# Reading a minibinder's interface with a DUF1877 protein

The target, a DUF1877 family protein from Nocardiaceae: MSAITDYFAAPSDAAAATALDDGPIDPVQAKRVDPIVSLSRLESVLTGKAYDEITAGPRRGSLVAVNDDGDAYVLTVADELRDALAGLDAEGVMAAARAWAIDETIEPSEDSVPFLTELAELATGALHRGDRIYCHMVI

The starting minibinder, 78 residues long: SSYLRREVRAYAILILELWERLGGEEDNPDMELVREILGIIEEEEGREPTEETEEENREYLKKLMKIYFKVQKEMERR

In silico complex, binder last:
Amino acid sequence: MSAITDYFAAPSDAAAATALDDGPIDPVQAKRVDPIVSLSRLESVLTGKAYDEITAGPRRGSLVAVNDDGDAYVLTVADELRDALAGLDAEGVMAAARAWAIDETIEPSEDSVPFLTELAELATGALHRGDRIYCHMVI
Amino acid sequence: SSYLRREVRAYAILILELWERLGGEEDNPDMELVREILGIIEEEEGREPTEETEEENREYLKKLMKIYFKVQKEMERR
Repeated sequence: MSAITDYFAAPSDAAAATALDDGPIDPVQAKRVDPIVSLSRLESVLTGKAYDEITAGPRRGSLVAVNDDGDAYVLTVADELRDALAGLDAEGVMAAARAWAIDETIEPSEDSVPFLTELAELATGALHRGDRIYCHMVI
Repeated sequence: SSYLRREVRAYAILILELWERLGGEEDNPDMELVREILGIIEEEEGREPTEETEEENREYLKKLMKIYFKVQKEMERR
């Protein structure tokens, strides 16, 4: 069983940190979608920026909070990815899903379209509220 | 079935790349551990996962995450 990841919106790092104790509010749940590597590949697909440039930038999985055992985290998601996701319409989601699946080498039994649809909706809501996106990750 | 192994490998490679971009010293003990883990994962390639190797890889991922956050914090400082 790989890490469990839940993506959610919050107005600040401090607000997001409370997810460590209380769980994230209204998360988009993910299977096999890592907030650092997988999301940087997604950002690359959506923006055309090189993966190596993206992973070297700020807020691509920066630590907001960690529990005492070191197996649960709250991590940042880049605002650039939120913005790119919020700009997607249904056709854009389909195109991104196809490109991301090839680049990510996602197993044939996995379908990224439902996840990307929910993530784009999360990003749109976050952008409109002035929220940022975060990941609650349990290893 | 091998998703965890791929995840460990991807993090190890990313950490080493970021450390190099930072201009970090080759003999850093954290990077030596990352390279050791990467070597172990690469030797596992092609083998079926077992409960034992999955648990080992989960522990490796935790160690890599701790190192990753140190590297990222250092990058943000600069």

The binder presents its first and third helices to the target. Helix 1 runs past target R32 to V37 and D52 to A56. Helix 3 meets the target loop around R60 and S62, along with nonpolar target side chains including I36, L75, M137 and I139. All structures and binding outcomes here are computed predictions, not measurements.

Substitutions always refer to the binder, and each set is made on the best design so far.

## A10K/M65H/Y68Q

Problem: A10 rests on target V37 and M65 on target M137, while Y68 touches target I36 and hydrogen-bonds to the R60 backbone. What happens when all three become more polar?

Solution: Predicted binding is much weaker. No reliable pose emerges, so lost nonpolar packing is only a plausible explanation.

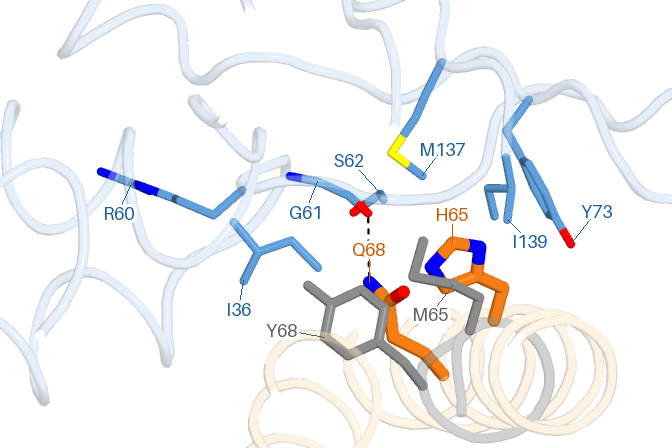
M65H/Y68Q near target I36, R60 and M137, with old side chains in gray, new ones in orange and target residues in blue. The close-ups each come from a single predicted structure, whose polar contacts are dashed; only those that persist from model to model count as bonds in the text.

## E7D/L61E/Q72A

Problem: E7 lies near the like-charged target D34, L61 touches target I139, and Q72 hydrogen-bonds to target S62 and the R60 backbone. How does this set fare?

Solution: It is predicted to impair binding. D7 and E61 make no lasting contact, and A72 only grazes target S62. Lost packing and hydrogen bonds probably outweigh any relief from repulsion.

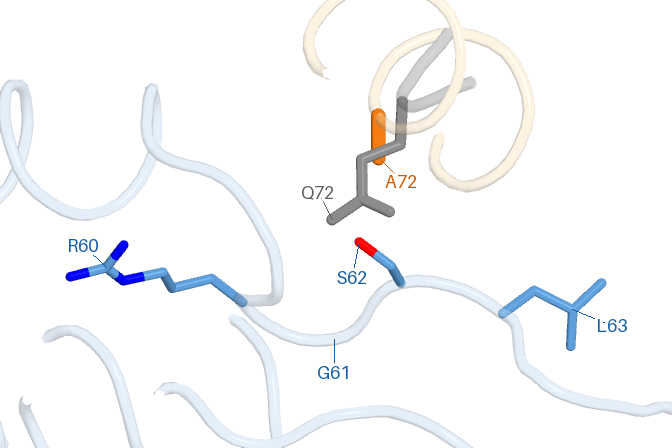
Q72A beside target R60, G61 and S62.

## Y3H/K62E

Problem: Y3 lies against target S2 and R32, bonding to the latter's backbone, and K62 touches target I139. What follows from a smaller ring and a reversed charge?

Solution: The design is predicted to bind more weakly. E62 still touches target I139, but H3 keeps only the packing on target R32. Binder Q72 also loses its hold on the target loop, which may contribute.

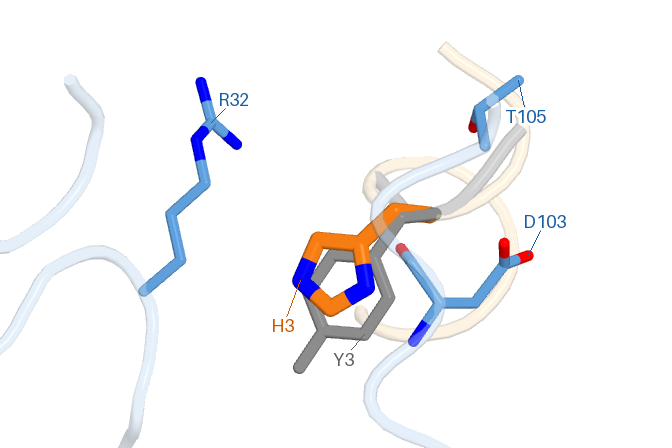
Y3H near target R32 and T105, with the old binder laid onto the new pose.

## M65N/F69Y

Problem: In helix 3, M65 meets target M137, and F69 sits against target L63, Y73 and L75. What do an amide and an added hydroxyl do here?

Solution: Predicted binding is far weaker, and the binder cannot be placed with confidence. Asparagine may suit this nonpolar patch poorly, but the two effects cannot be separated.

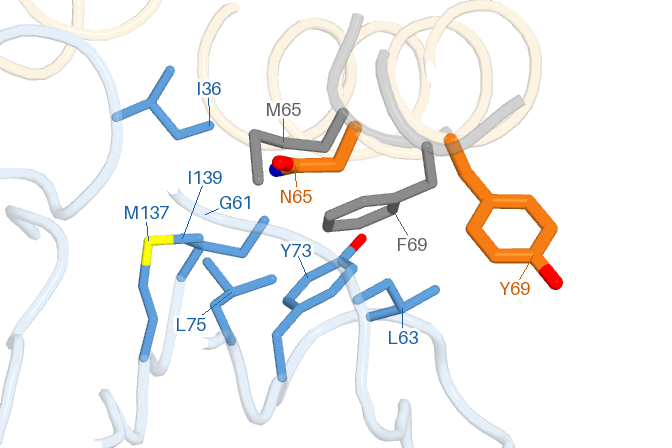
M65N/F69Y among target L63, Y73, L75 and M137.

## E17S/L18S/R21S/Q72L

Problem: E17 is near the like-charged target D52, L18 and R21 touch target A56, and R21 bonds to the target D52 backbone. Q72 bonds to target R60 and S62. What do three serines and a leucine bring?

Solution: They are predicted to impair binding greatly. The serines find no steady partner, L72 just brushes target G61, and binder Y68 loses its backbone bond. Serine is probably too short, and leucine's side chain cannot hydrogen-bond.

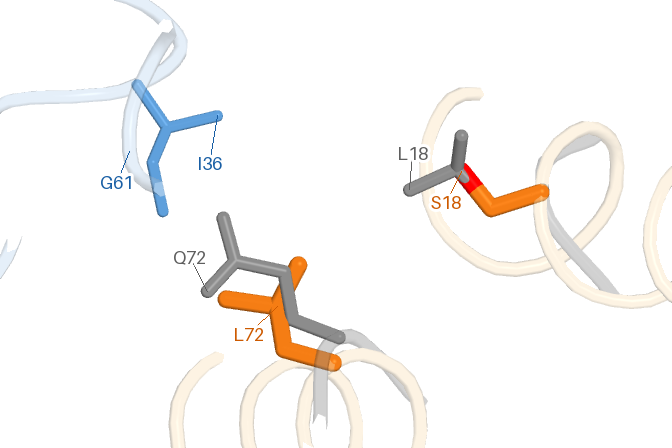
L18S/Q72L with target I36 and G61, the old binder overlaid on the new pose.

## Y11M/L14Y/K62M/M65F

Problem: Y11 bonds to target D34 and covers target I36 and V37. L14, K62 and M65 touch target T55, I139 and M137, respectively. How does reshaping these contacts play out?

Solution: Predicted binding is much weaker, and the pose shifts. M11 keeps only target I36, and M62 hardly reaches target I139. Y14 and F65 still pack, but apparently cannot offset the hydrogen bonds lost at binder positions 11, 68 and 72.

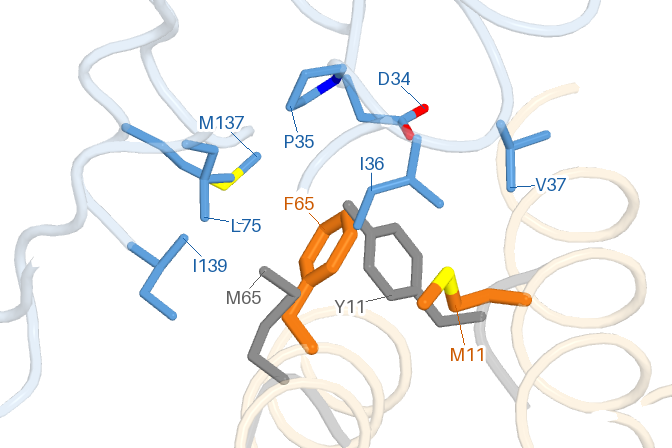
Y11M/M65F near target D34, I36, V37 and M137.

## R21G/E54R/Y68D

Problem: R21 engages target D52 and A56, E54 grazes target M1, and Y68 engages target I36 and R60. What comes of redistributing charge this way?

Solution: The design is predicted to bind far more weakly. In a different pose, R54 forms a salt bridge with target E104, but G21 loses contact and D68 scarcely meets target I36. Aspartate is probably a poor stand-in for a ring beside isoleucine.

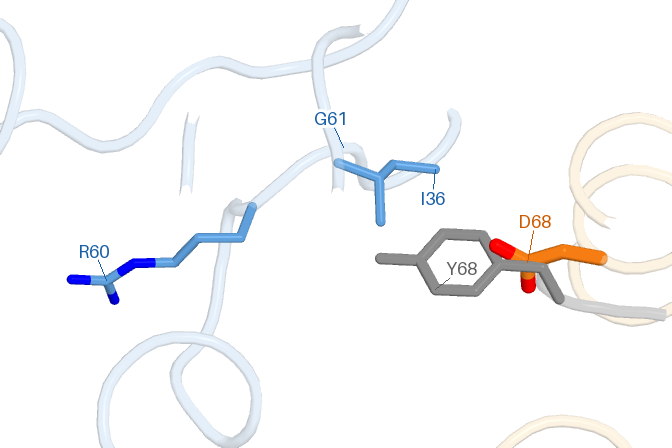
Y68D beside target I36, R60 and G61.

## Y11R/F69Y

Problem: Y11 spans target D34, I36 and V37, and F69 spans target L63, Y73 and L75. How do arginine and tyrosine compare?

Solution: Predicted binding is weaker. R11 forms a salt bridge with target D34 but leaves V37, while Y69 retains only target L63. Binder M65 takes over target Y73 and L75, yet Q72 loses its backbone bond. The gains seem not to cover the losses.

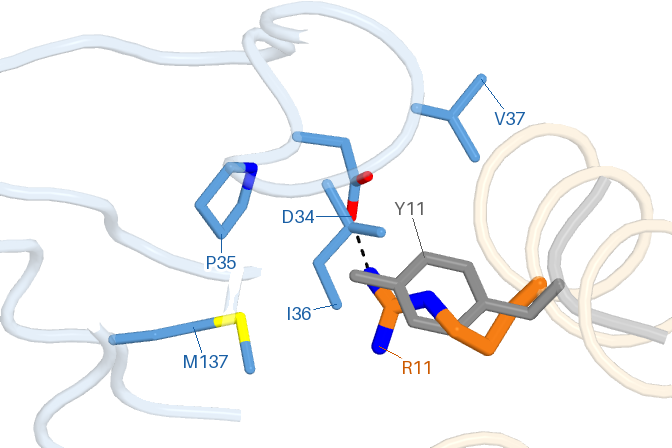
Y11R near target D34, I36 and V37.

## E17D/L18E/K62N

Problem: E17 neighbors target D52, L18 touches target A56, and K62 touches target I139. What is the effect of two acids and an amide?

Solution: They are predicted to impair binding. N62 keeps target I139, but D17 has no steady partner and E18 only skims target T55 and A56. The pose shifts, and the likely cost is the backbone bonds lost by binder R21, Y68 and Q72.

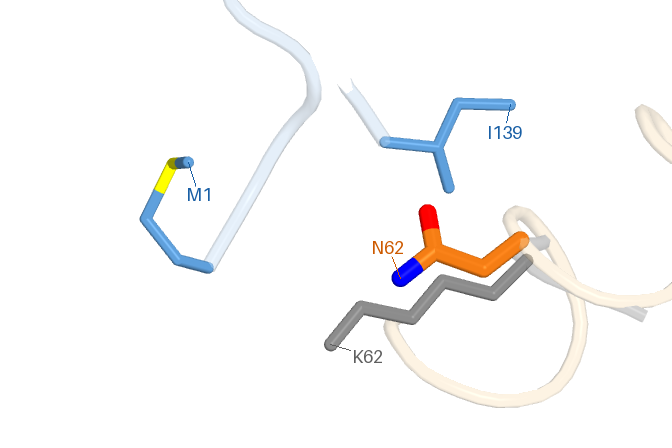
K62N near target M1 and I139, with the old binder laid onto the new pose.

## I41V/R58K/Q72R

Problem: I41, in helix 2, has no steady target contact. R58 touches target I139 and bonds to the M1 backbone, and Q72 bonds to target R60 and S62. Which way does this set move the prediction?

Solution: Predicted binding is stronger, and this replaces the start as the best design so far. R72 lies along target R60 and S62 and bonds to the T55 and G57 backbones. Binder E76 gains a bond to the target R59 backbone, and binder R6 pairs with target E104's neighbor along the chain, E107. With V41 out of contact and K58 only grazing target I139, arginine's reach toward backbone carbonyls is the likeliest cause, though it is not isolated.

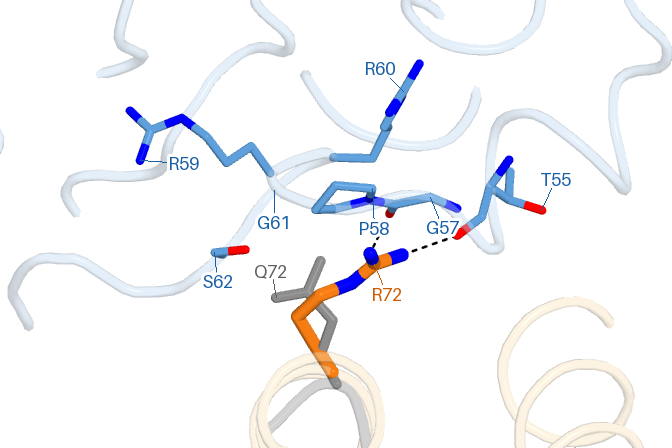
Q72R with target T55, G57, R60 and S62.

## K58R/K62A/F69E

Problem: K58 grazes target I139, K62 packs against it, and F69 covers target L63, Y73 and L75. What if arginine returns alongside an alanine and a glutamate?

Solution: The design is predicted to bind much more weakly, with no dependable pose. Burying a charge against nonpolar residues may be costly, but there are no contacts to confirm it.

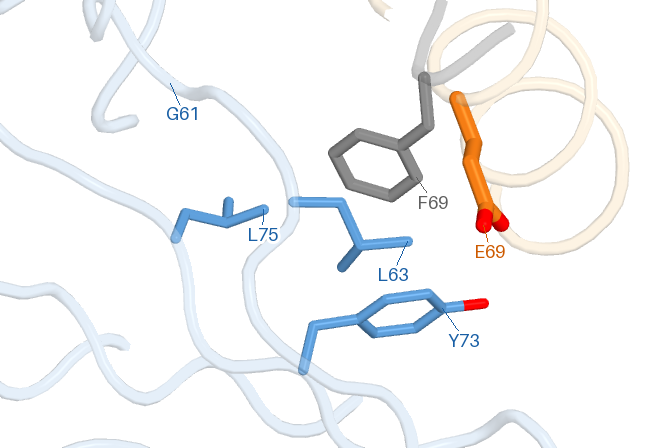
F69E beside target L63, Y73 and L75.

## L61V/F69Q

Problem: L61 now has no steady contact, and F69 still covers target L63, Y73 and L75. What do valine and a neutral amide do?

Solution: They are predicted to improve binding, and both are carried forward. V61 touches target I139, and Q69 packs against target L63 while bonding to the G61 and L63 backbones. Binder M65 picks up target Y73 and L75. Glutamine plausibly satisfies the loop backbone while methionine covers the nonpolar patch.

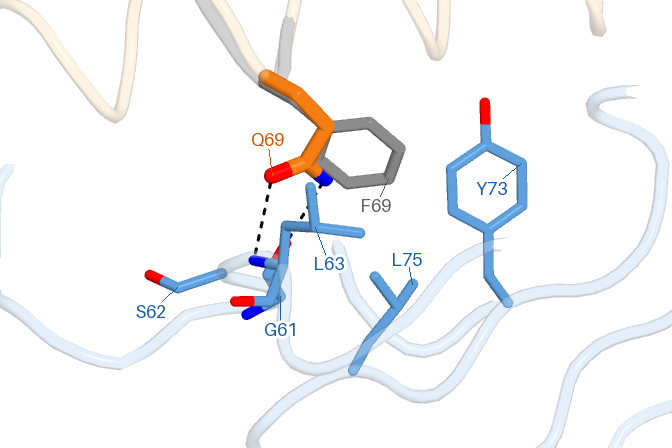
F69Q with target G61, L63, Y73 and L75.

## L14R/Y68N

Problem: L14 touches target T55, and Y68 engages target I36 and the R60 backbone. What happens when one lengthens and the other shrinks?

Solution: Predicted binding is far weaker. R14 gains a salt bridge to target D52 and a hydrogen bond to T55, but N68 only brushes target I36 and G61, and the pose shifts. Losing the tyrosine probably outweighs the new bonds.

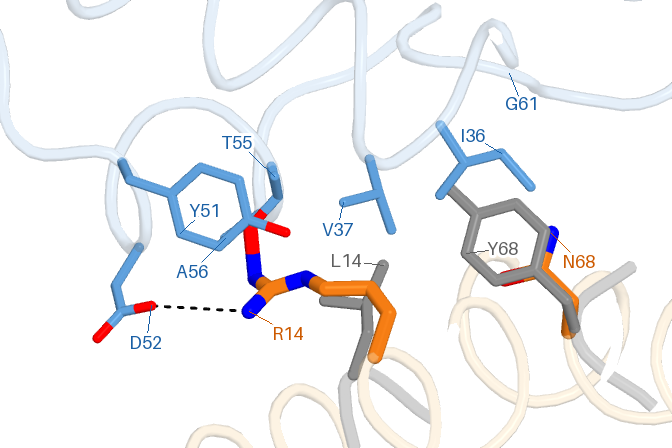
L14R/Y68N among target I36, D52, T55 and G61.

## K62F/R72Y

Problem: K62 touches target I139, and R72 bonds to the target T55 and G57 backbones. How do aromatic rings fare at these positions?

Solution: They are predicted to impair binding severely. The binder adopts another pose, with F62 out of steady contact and Y72 over at target R32, D34 and V37. Tyrosine presumably cannot reproduce arginine's bonds to the loop.

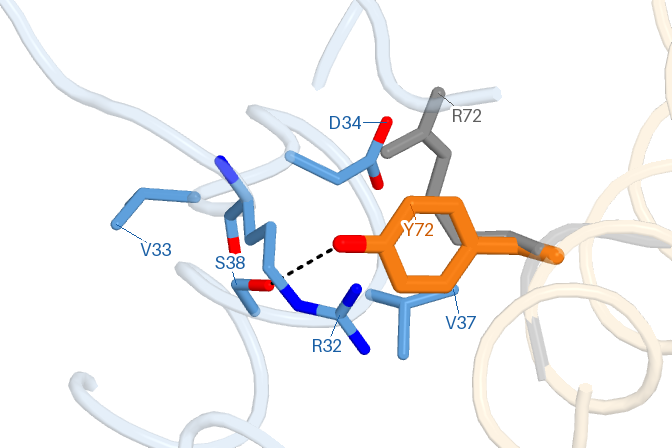
R72Y near target R32, D34 and V37, the old binder overlaid on the new pose.

## S1E/K62H/R72Y/E76T

Problem: S1 grazes target R32, K62 touches target I139, R72 bonds to target T55 and G57, and E76 bonds to target S62. What does this combination yield?

Solution: Predicted binding is much weaker. In a changed pose, Y72 lies on target D34, H62 and T76 make only glancing contacts, and E1 makes no steady one. Losing the grip on the loop again seems responsible.

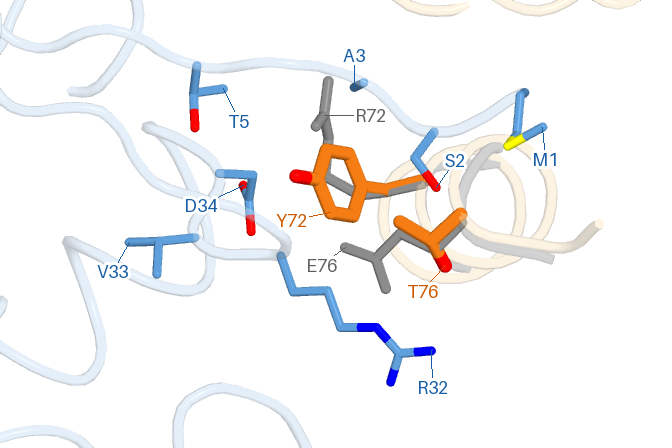
R72Y/E76T near target S2, R32 and D34, with the old binder laid onto the new pose.

## R6I/E7M/A10E/M75L

Problem: R6 grazes target E104, E7 sits near the like-charged target D34, A10 touches target V37, and M75 touches target A56. How does this set compare?

Solution: The design is predicted to bind more tightly and becomes the best design so far. M7 packs against target A3 and M137, while E10 keeps target V37 and adds a salt bridge to R41. Binder K58 pairs with target D71, and I6 and L75 make only light contact. Trading repulsion for packing and adding charge pairs probably help, though no single substitution can claim the gain.

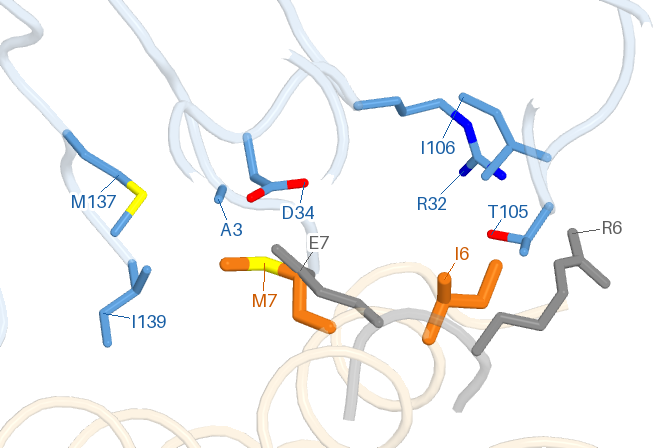
R6I/E7M with target A3, R32, D34, T105 and M137.

## E10D/R21Y/R47K/E74K

Problem: E10 engages target V37 and R41, R21 touches target A56, and R47 and E74 have no steady target partners. What do these swaps do?

Solution: Predicted binding is about the same, and they are not kept. D10 holds target V37 but loses the salt bridge, Y21 still touches target A56, and both lysines stay out of contact. New packing by binder I6 and a bridge from binder R9 to target E104 may compensate.

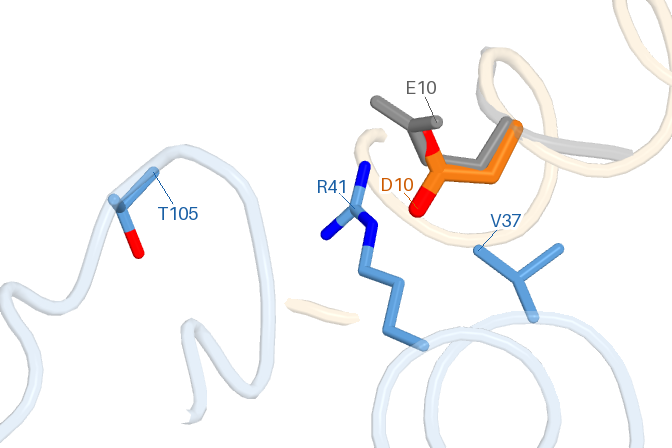
E10D beside target V37, R41 and T105.

## L4F/Y68N

Problem: L4 touches target M1, and Y68 engages target I36 and R60. What if helix 1 gains a ring as helix 3 gives one up?

Solution: The design is predicted to bind more weakly. F4 spreads over target M1, S2 and I139, but N68 hardly reaches target I36 and G61, and binder K58 loses its salt bridge. Extra packing elsewhere apparently does not replace the tyrosine.

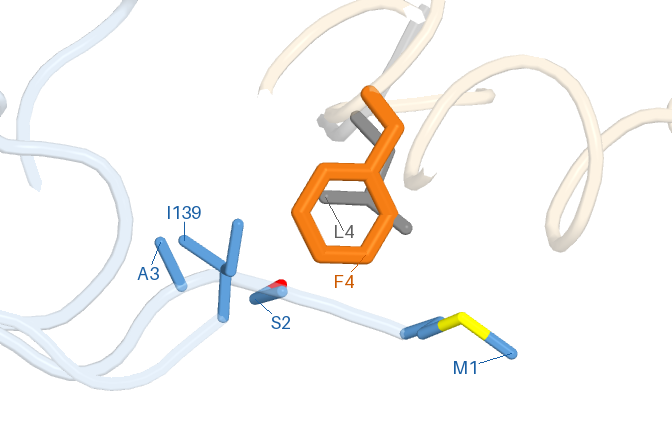
L4F with target M1, S2, A3 and I139.

## R6I/E7M/A10E/I41V/R58K/L61V/F69Q/Q72R/M75L

The best design overall carries these substitutions and is predicted to bind far more tightly than the start, with a confidently modeled interface.

Its sequence: SSYLRIMVREYAILILELWERLGGEEDNPDMELVREILGIVEEEEGREPTEETEEENKEYVKKLMKIYQKVRKELERR

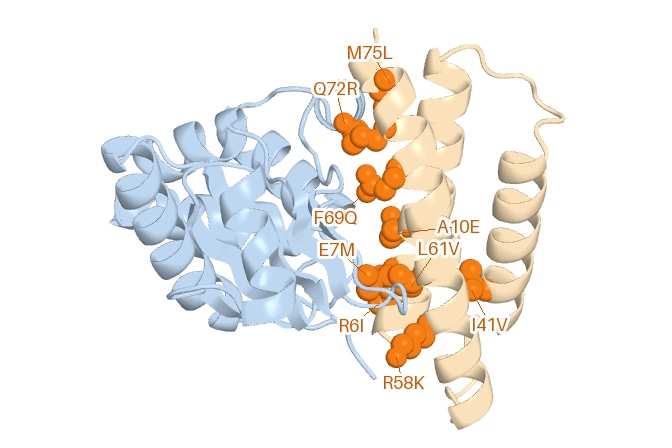
The whole final complex, with the target pale blue, the binder pale orange and side chains that differ from the start as orange spheres.

What does this target want from a binder? Along helix 3, the predictions favor side chains that hydrogen-bond to the target backbone from T55 to L63: tyrosine at 68, glutamine at 69, arginine at 72 and glutamate at 76. Beside them, they favor nonpolar packing, with binder M65 against target I36, Y73 and L75, and binder V61 against target I139.

On helix 1, they favor tyrosines at 3 and 11, which both pack and hydrogen-bond around target R32 and D34, with methionine at 7 and leucines at 14 and 18. The salt bridge from binder E10 to target R41 appears replaceable.

The predictions disfavor designs with small polar residues at 68, polar ones at 65, an acid at 69, or alanine, leucine or tyrosine at 72, although each is seen only alongside other substitutions. Above all, they favor keeping the hydrogen bonds to the target loop over gaining a salt bridge elsewhere.